# Side-chain substitutions in a minibinder against a YjbQ family protein

The target was a protein of the YjbQ family, or possibly one domain of it. Its binding site combined one face of a helix, nearby strand residues and loops, including an extended loop late in the chain. The binder was a 93-residue helical protein that approached this surface with helices 2, 3 and 4 and their adjoining loops.

Target sequence: MKLFSGTFGVRTEAHIELVNVTPDVSRLVVKSGVREGIALVYSPHTTTALIINENESRLLSDLKGAIKDLVPWNKAYEHNLIDDNAPSHVVGAFLGGSVGLPIARGKIELGTWQSIFLVELDGPRSREIEVKIVGE

Starting binder sequence: SRKELFEEFAEKVRALAKEGKFEEAQEALIEYAMKTDSLEDFINGIAEVLKAFWDEGKLSEEEKKQFASTYGFNPNLEELKKQIDAVMEKIEQ

Here is the predicted structure of the unmutated complex.
């Protein structure tokens, strides 16, 4: 049983942004030497999320629109009394901060139309994403 | 050097592409990735495998899409072709 940890950085450029991090994750899985197992992709940042969806530009535009509609961004929130980003935390909580992926034959197993996205909810920022890998 | 490592890898992949040995080229990519330290080198390796096999006509549509997906390229074949071409142009510069 092998345990492997890695990180990668993402510099986001917009307030709300979906960044395809599949190549970053795939690289760490390959370098781990784990041939069969599980990868956990984890963001320790509470104003981000991780999702799996299709890497298609019109869909990404629709997802950004939907994120902006999930909570009223202009509403008075109690958290905004100390940090001007309550909606970012709320949306992050709904979407989730991690994804798990199977590893087979030394590679992540994704469906043909699946990509791994970091969802920036309070950018632009530098984000550091963790990948924990366990297997054989 | 980085350049010599990539050129050795690319020559091996082109030879495998002429023989249609896609599984062996995927293993070569893994070996290359273990020897390199950068995301840029990894992306260059992915594009080289795709381009070499595409140029030889040795990949089915399904194989192109799945390989693209696994490594974070776009499985839409029109977009994938553009991605490959862009990466290869950067390598040549």
């Amino acid at each position: 049983m092998k345990l492997f940890s890695g990180t990668f950085g993402v510099r986001t450029e917009a307030h709300i942004e979906l960044v395809n991090v599949t190549p970053d994750v795939s690289r760490l899985v390959v370098k781990s030497g784990v041939r069969e197992g599980i990868a956990l992709v984890y963001s320790p940042h509470t104003t981000t999320a991780l999702i799996i969806n299709e890497n298609e530009s019109r869909l990404l535009s629709d997802l950004k629109g939907a994120i902006k509609d999930l909570v009223p961004w202009n509403k008075a929130y109690e958290h905004n009394l100390i940090d001007d980003n309550a909606p970012s935390h709320v949306v992050g909580a709904f979407l989730g901060g991690s994804v798990g992926l199977p590893i087979a034959r030394g590679k992540i197993e994704l469906g043909t139309w699946q990509s791994i996205f970091l969802v920036e909810l309070d950018g632009p920022r530098s984000r550091e994403i963790e990948v924990k890998i366990v297997g054989e | 050097s980085r350049k010599e490592l990539f050129e050795e890898f690319a020559e091996k992949v082109r030879a495998l592409a002429k023989e249609g040995k896609f599984e062996e080229a995927q293993e070569a990519l893994i070996e290359y990735a273990m020897k390199t330290d950068s995301l840029e080198d990894f992306i260059n390796g992915i594009a080289e495998v795709l381009k070499a096999f595409w140029d030889e006509g040795k990949l089915s549509e399904e194989e192109k899409k799945q390989f693209a997906s696994t490594y974070g390229f776009n499985p839409n074949l029109e977009e994938l072709k553009k991605q490959i071409d862009a990466v290869m142009e950067k390598i040549e510069q």

All structures and binding outcomes described here were computed predictions, and none was measured. Each mutant carried one substitution and was compared with the baseline, the best design up to that point.

## The face of helix 2

The model predicted that glutamate in place of the binder's Gln26 greatly strengthened the interface. Glutamine had formed a hydrogen bond with the target's Lys107, whereas glutamate packed against the lysine and made a salt bridge. Adding a complementary charge with almost no change in size probably explained the gain. The binder's Met34 also came to rest on the target's Lys31. Salt bridges from binder Glu23 and Glu27 to target Arg105 and Arg35 were lost, as was the packing of binder Leu39 on target Arg27. This mutant became the baseline.

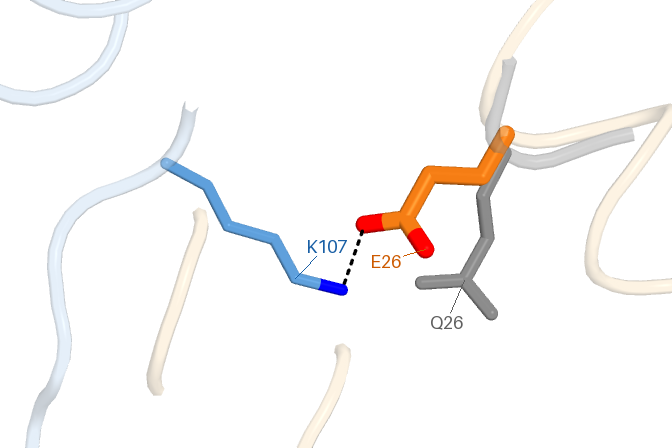
Glutamate in place of Gln26 beside the target's Lys107, with the old side chain gray, the new one orange and target residues blue. Dashes in these pictures mark polar contacts in a single prediction; the text follows the consensus of the predictions, so the two can differ.

## Helix 4 and the loop after it

With arginine in place of the binder's Tyr71, predicted binding was severely impaired. The tyrosine, in helix 4, had only grazed the target's Thr22, Pro23, Ser26, Val30 and Lys107. The mutant could not be placed on the target with confidence, so no new contacts could be assigned. A flexible, charged side chain may have been a poor replacement for an aromatic ring.

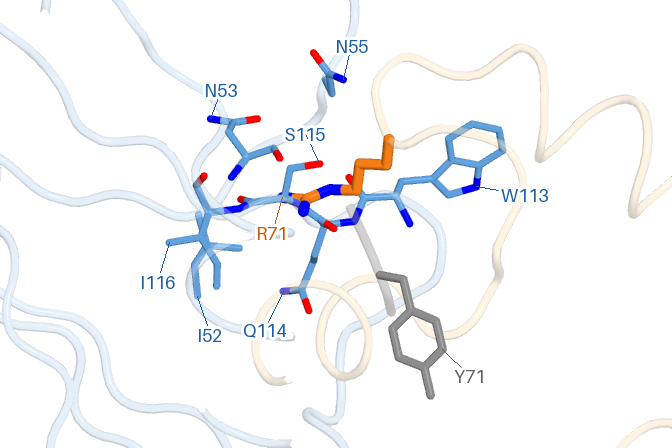
Arginine in place of Tyr71, overlaid on the earlier pose, with target residues including Ile52, Asn55 and Trp113.

Asparagine in place of the binder's Ser69 was expected to weaken binding. The serine, in helix 4, had packed on the target's Thr112 and hydrogen-bonded to its backbone. Asparagine kept both interactions and also reached the backbone of Gly111 and Gln114. However, binder Lys65 and Pro75 no longer packed on Thr112, and binder Asn74 lost its hydrogen bond to the backbone of target Asn55. The larger side chain may have fitted less well against the loop.

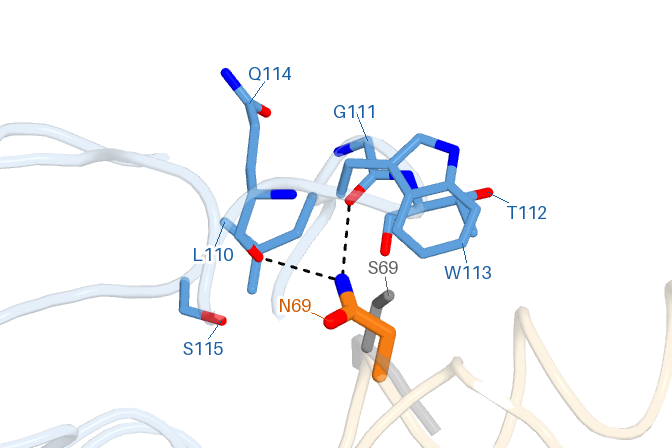
Asparagine in place of Ser69, with the target loop from Leu110 to Ser115.

According to the model, serine in place of the binder's Gly72 greatly weakened the interface. The glycine lay in the loop after helix 4, in slight contact with the target's Asn20, Thr22 and Pro23, and the mutant had no reliable binding pose. Glycine permits tight approaches and backbone angles that other residues resist, and either property could have mattered here.

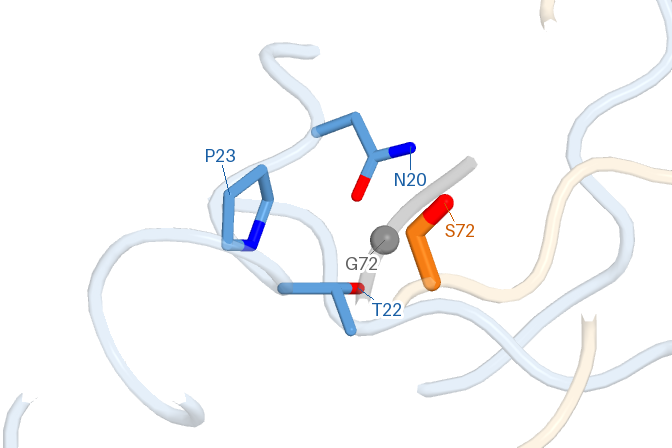
Serine in place of Gly72, overlaid on the earlier pose, near the target's Asn20, Thr22 and Pro23.

Predicted binding improved with methionine in place of the binder's Lys64. Neither side chain made a steady contact with the target from this position in helix 4. Nearby, binder Gln66 gained a hydrogen bond to target Thr112, while binder Lys65 stopped packing on that threonine. These shifts did not clearly explain the gain, which may have arisen indirectly through the seating of the helix. The substitution joined Glu26 in the baseline.

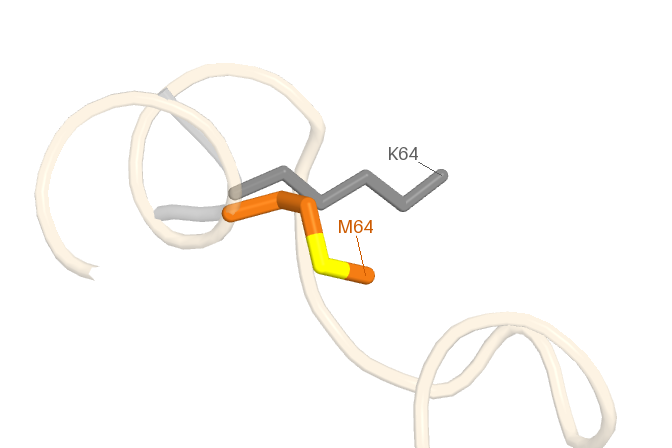
Methionine in place of Lys64, with no target residue close enough to be drawn.

## Backbone contacts with the target's Lys31

The expected effect of tryptophan in place of the binder's Ala33 was weaker binding. Both residues hydrogen-bonded through the backbone of helix 2 to the target's Lys31. The indole added packing on target Val30, as did the neighboring binder Met34, but binder Ile30 lost its contact with that valine and binder Glu26 no longer packed on target Lys107. The bulky ring appeared to gain its contact at the expense of existing ones.

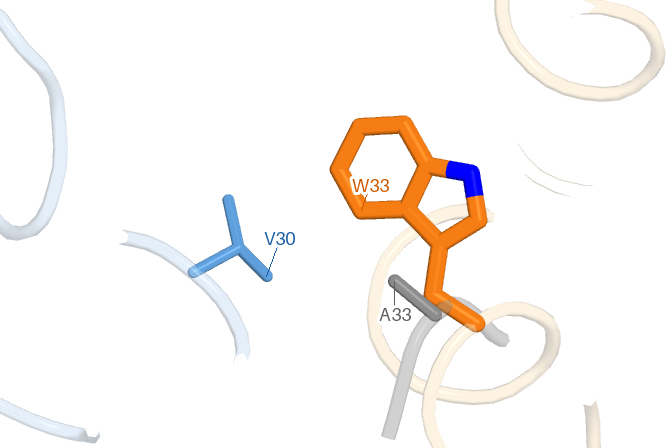
Tryptophan in place of Ala33, beside the target's Val30.

In the model, isoleucine in place of the binder's Thr36 left the interface about as strong as before. This loop residue reached the target's Lys31 through a backbone hydrogen bond, which isoleucine preserved, so the threonine hydroxyl seemed unnecessary. Binder Phe42 lost its packing on target Val30 without an evident net cost. The baseline kept threonine.

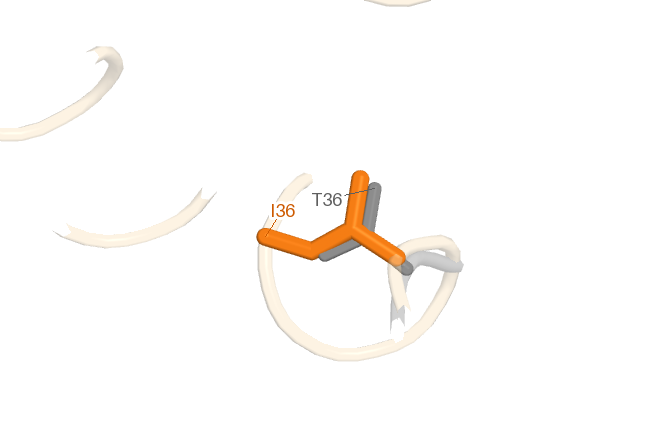
Isoleucine in place of Thr36, with no target residue near enough to appear.

## Helix 4 along the target's extended loop

Binding was predicted to be impaired by glutamine in place of the binder's Thr70. Threonine had packed on the target's Lys107 and made a backbone hydrogen bond to target Ser26. Glutamine kept the packing but exchanged that bond for one to the backbone of target Ile108, while binder Ser69 gained bonds to the backbone of target Gly111 and Gln114. The added bonds did not compensate, suggesting that a compact residue fitted better between the target's helix and loop.

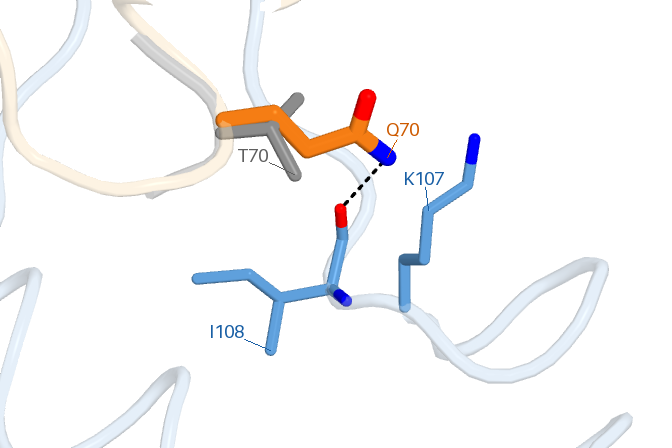
Glutamine in place of Thr70, with the target's Lys107 and Ile108.

Tryptophan in place of the binder's Ser69 was expected to weaken binding greatly. It still packed on the target's Thr112, but its hydrogen bond went to the backbone of Leu110 instead of Thr112. Binder Gln66 lost its bonds to both residues, and binder Asn74 lost its bond to target Asn55, although binder Tyr71 gained packing on target Lys107. As with asparagine, the likely difficulty was size, here much more pronounced.

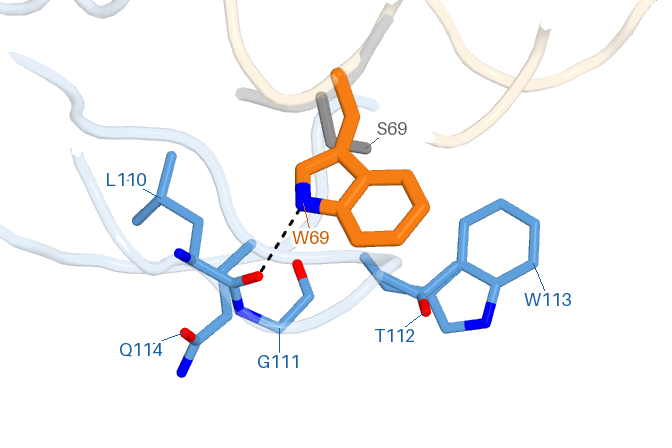
Tryptophan in place of Ser69, with the target loop from Leu110 to Gln114.

Asparagine in place of the binder's Ser69, now tested on the baseline containing Met64, again weakened the modelled interface. It once more packed on the target's Thr112 and extended serine's single backbone partner to three, Gly111, Thr112 and Gln114. This time no contacts were lost elsewhere, so the earlier losses could not be the whole explanation. Extra hydrogen bonds were evidently no guarantee of a better fit.

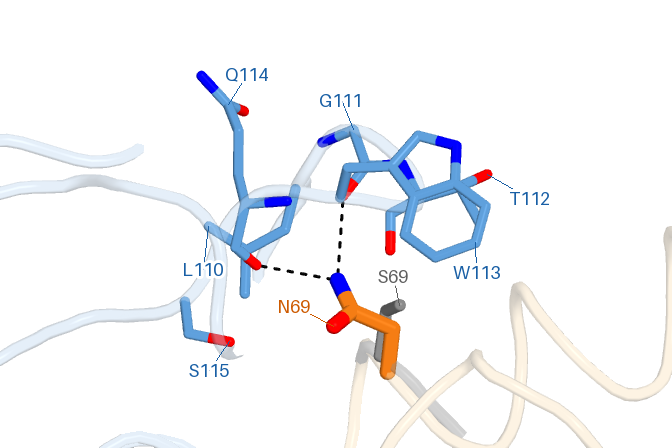
Asparagine in place of Ser69 in the Met64 background, with target residues Leu110 to Ser115.

Predicted binding was severely impaired with leucine in place of the binder's Tyr71. Leucine still brushed the target's Pro23, Ser26 and Lys107 but no longer reached Thr22 or Val30. Binder Glu26 lost its packing on Lys107, while binder Glu27 regained its salt bridge to target Arg35. Hydrophobic character alone therefore seemed insufficient, and tyrosine's shape or reach may have been needed.

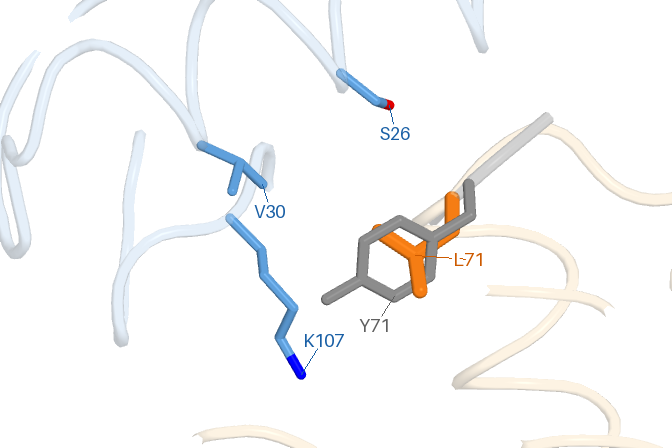
Leucine in place of Tyr71, with the target's Ser26, Val30 and Lys107.

Weaker binding was expected with tyrosine in place of the binder's Lys65. The lysine had made only slight contact with the target's Thr112, whereas the tyrosine packed against it, and nothing else changed in the contacts. They thus offered no explanation for the decline, and the baseline retained lysine.

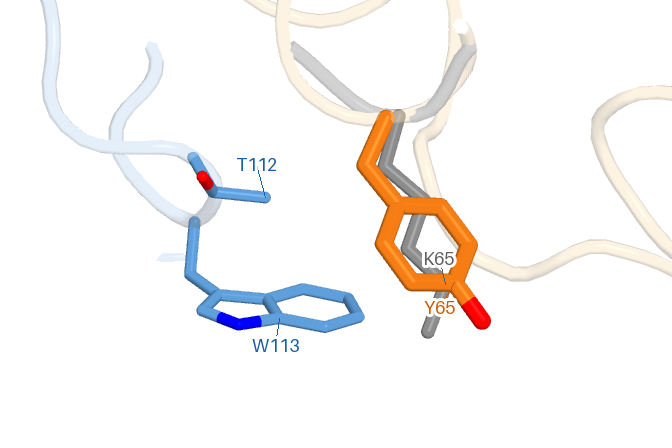
Tyrosine in place of Lys65, near the target's Thr112 and Trp113.

The model indicated that glutamate in place of the binder's Tyr71 greatly weakened the interface. The binder adopted a different pose, in which the glutamate lay in marginal contact with the target's Tyr42 and Glu130, instead of the patch around Pro23 and Ser26. Positive, aliphatic and negative replacements had now all fared far worse. Despite its light contacts, the tyrosine probably helped to set the binding geometry, perhaps partly by supporting the binder's own structure.

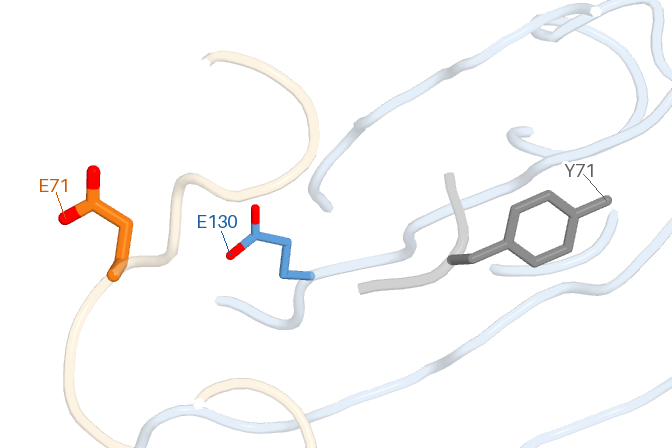
Glutamate in place of Tyr71, with the earlier binder overlaid on the mutant's pose and the target's Glu130 drawn.

## Where the target's helix and loop meet

With phenylalanine in place of the binder's Ile30, predicted binding improved. Isoleucine had packed from helix 2 onto the target's Val30. The ring kept that contact and extended to target Gly106, while binder Tyr71 settled against target Lys107. Because glycine leaves the backbone exposed, a flat ring could plausibly cover surface there that isoleucine had not reached. Phe30 was carried forward with Glu26 and Met64.

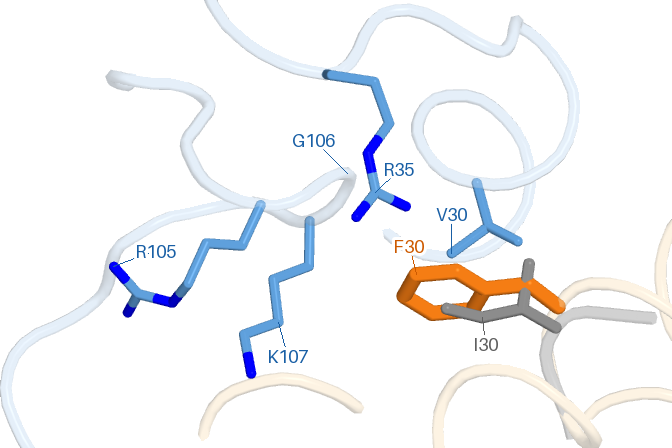
Phenylalanine in place of Ile30, with the target's Val30, Arg35, Arg105, Gly106 and Lys107.

Serine in place of the binder's Gln66 was expected to leave binding essentially unchanged. Glutamine had hydrogen-bonded from helix 4 to the target's Thr112 and the backbone of Leu110, whereas the shorter serine made no steady contact. Those bonds apparently contributed little, so their loss was unlikely to explain the earlier result with tryptophan at position 69. The baseline was unchanged.

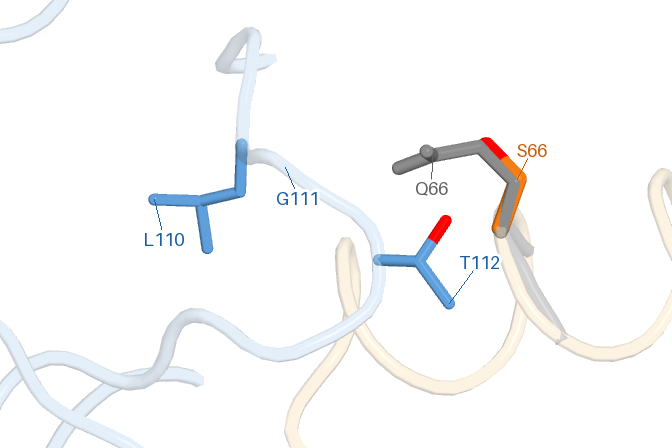
Serine in place of Gln66, with the target's Leu110, Gly111 and Thr112.

The modelled interface was weakened by methionine in place of the binder's Phe42. From helix 3, phenylalanine had packed across the target's Ser26, Arg27 and Val30, and methionine retained only the last two. A broad, rigid ring probably covered this face of the target helix better than a narrow, flexible chain.

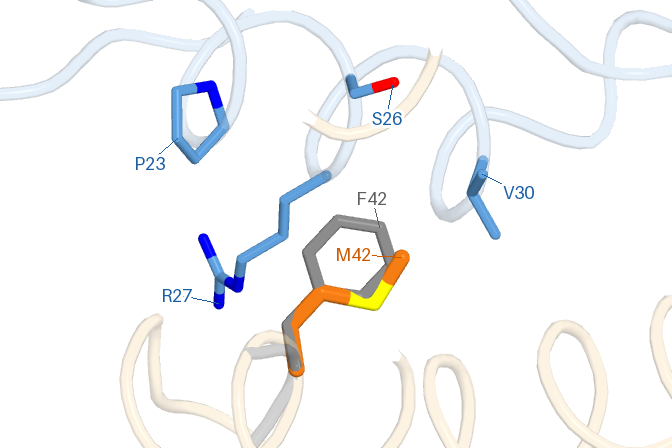
Methionine in place of Phe42, against the target's Pro23, Ser26, Arg27 and Val30.

Predicted binding was preserved with tyrosine in place of the binder's Glu27. The glutamate, in helix 2, had formed a salt bridge with the target's Arg35, and tyrosine made no lasting contact in exchange. This ion pair, which had come and gone in earlier mutants, seemed dispensable. With no gain from the substitution, glutamate stayed.

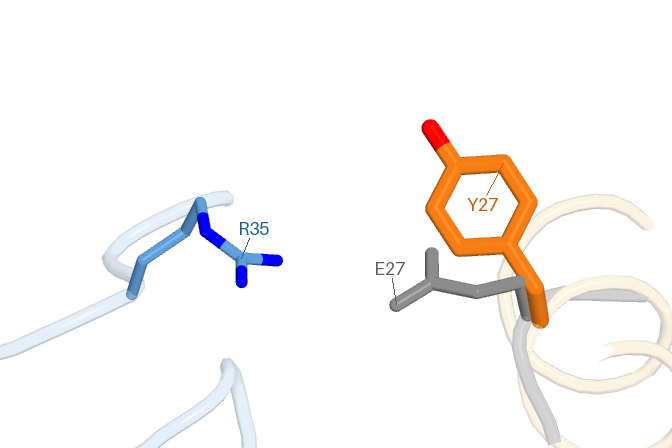
Tyrosine in place of Glu27, near the target's Arg35.

A large loss of binding was expected with phenylalanine in place of the binder's Thr70. The mutant kept the backbone hydrogen bond to target Ser26 and the packing on Lys107, and its ring also reached Glu109 and Leu110. Binder Gln66 lost its bonds to target Leu110 and Thr112, although the serine mutant had suggested that these mattered little. Together with the glutamine result, this pointed to limited room at position 70.

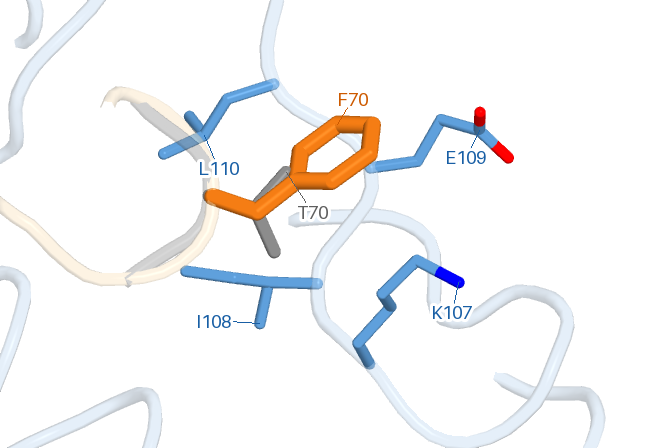
Phenylalanine in place of Thr70, with target residues Lys107 to Leu110.

By the model's estimate, lysine in place of the binder's Gln66 left the strength of the interface intact. Lysine kept the hydrogen bond to the backbone of target Leu110 and lost the one to Thr112. The position thus seemed to accept both short and long polar side chains, and the baseline kept glutamine.

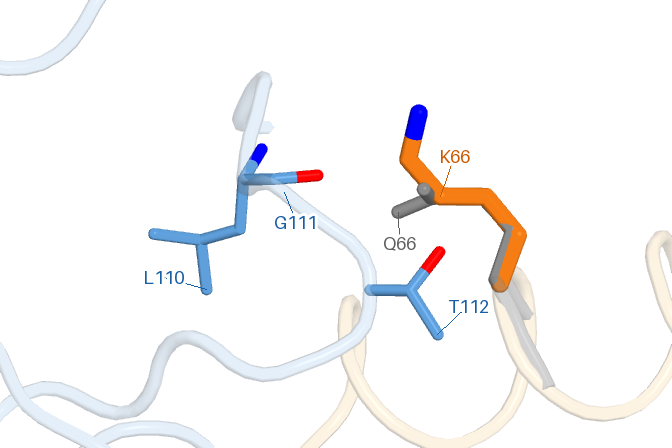
Lysine in place of Gln66, beside the target's Leu110, Gly111 and Thr112.

## The interface as a whole

The best design combined glutamate in place of Gln26, phenylalanine in place of Ile30 and methionine in place of Lys64. It was predicted to bind far better than the starting design, and its interface was modelled with confidence.

Final binder sequence: SRKELFEEFAEKVRALAKEGKFEEAEEALFEYAMKTDSLEDFINGIAEVLKAFWDEGKLSEEEMKQFASTYGFNPNLEELKKQIDAVMEKIEQ

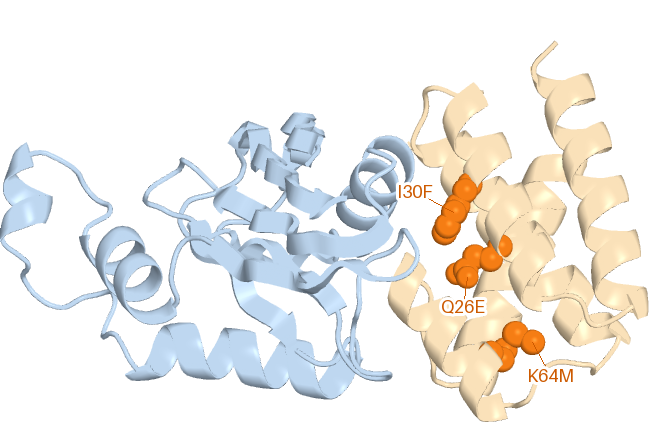
The final complex, with the target pale blue, the binder pale orange and the side chains that differ from the start as orange spheres.

The predictions favored an acidic residue at binder position 26, paired with the target's Lys107, and aromatic rings at positions 30 and 42, covering the target's Val30 and its neighbors Gly106, Ser26 and Arg27. They also favored methionine over lysine at position 64, although it made no steady contact. Binder Met34, Asp37, Leu39, Asn74 and Pro75 completed the modelled interface, but their importance was not tested.

At the end of helix 4, the predictions favored keeping the binder's small Ser69, compact Thr70, aromatic Tyr71 and the following Gly72. Binder positions 27, 36 and 66 tolerated the replacements tried, so not every salt bridge or hydrogen bond needed preserving. The changes to avoid were replacing Tyr71 or Gly72, giving up the ring at position 42, and adding bulk at positions 33, 65, 69 or 70, where larger side chains made new contacts yet lowered predicted binding.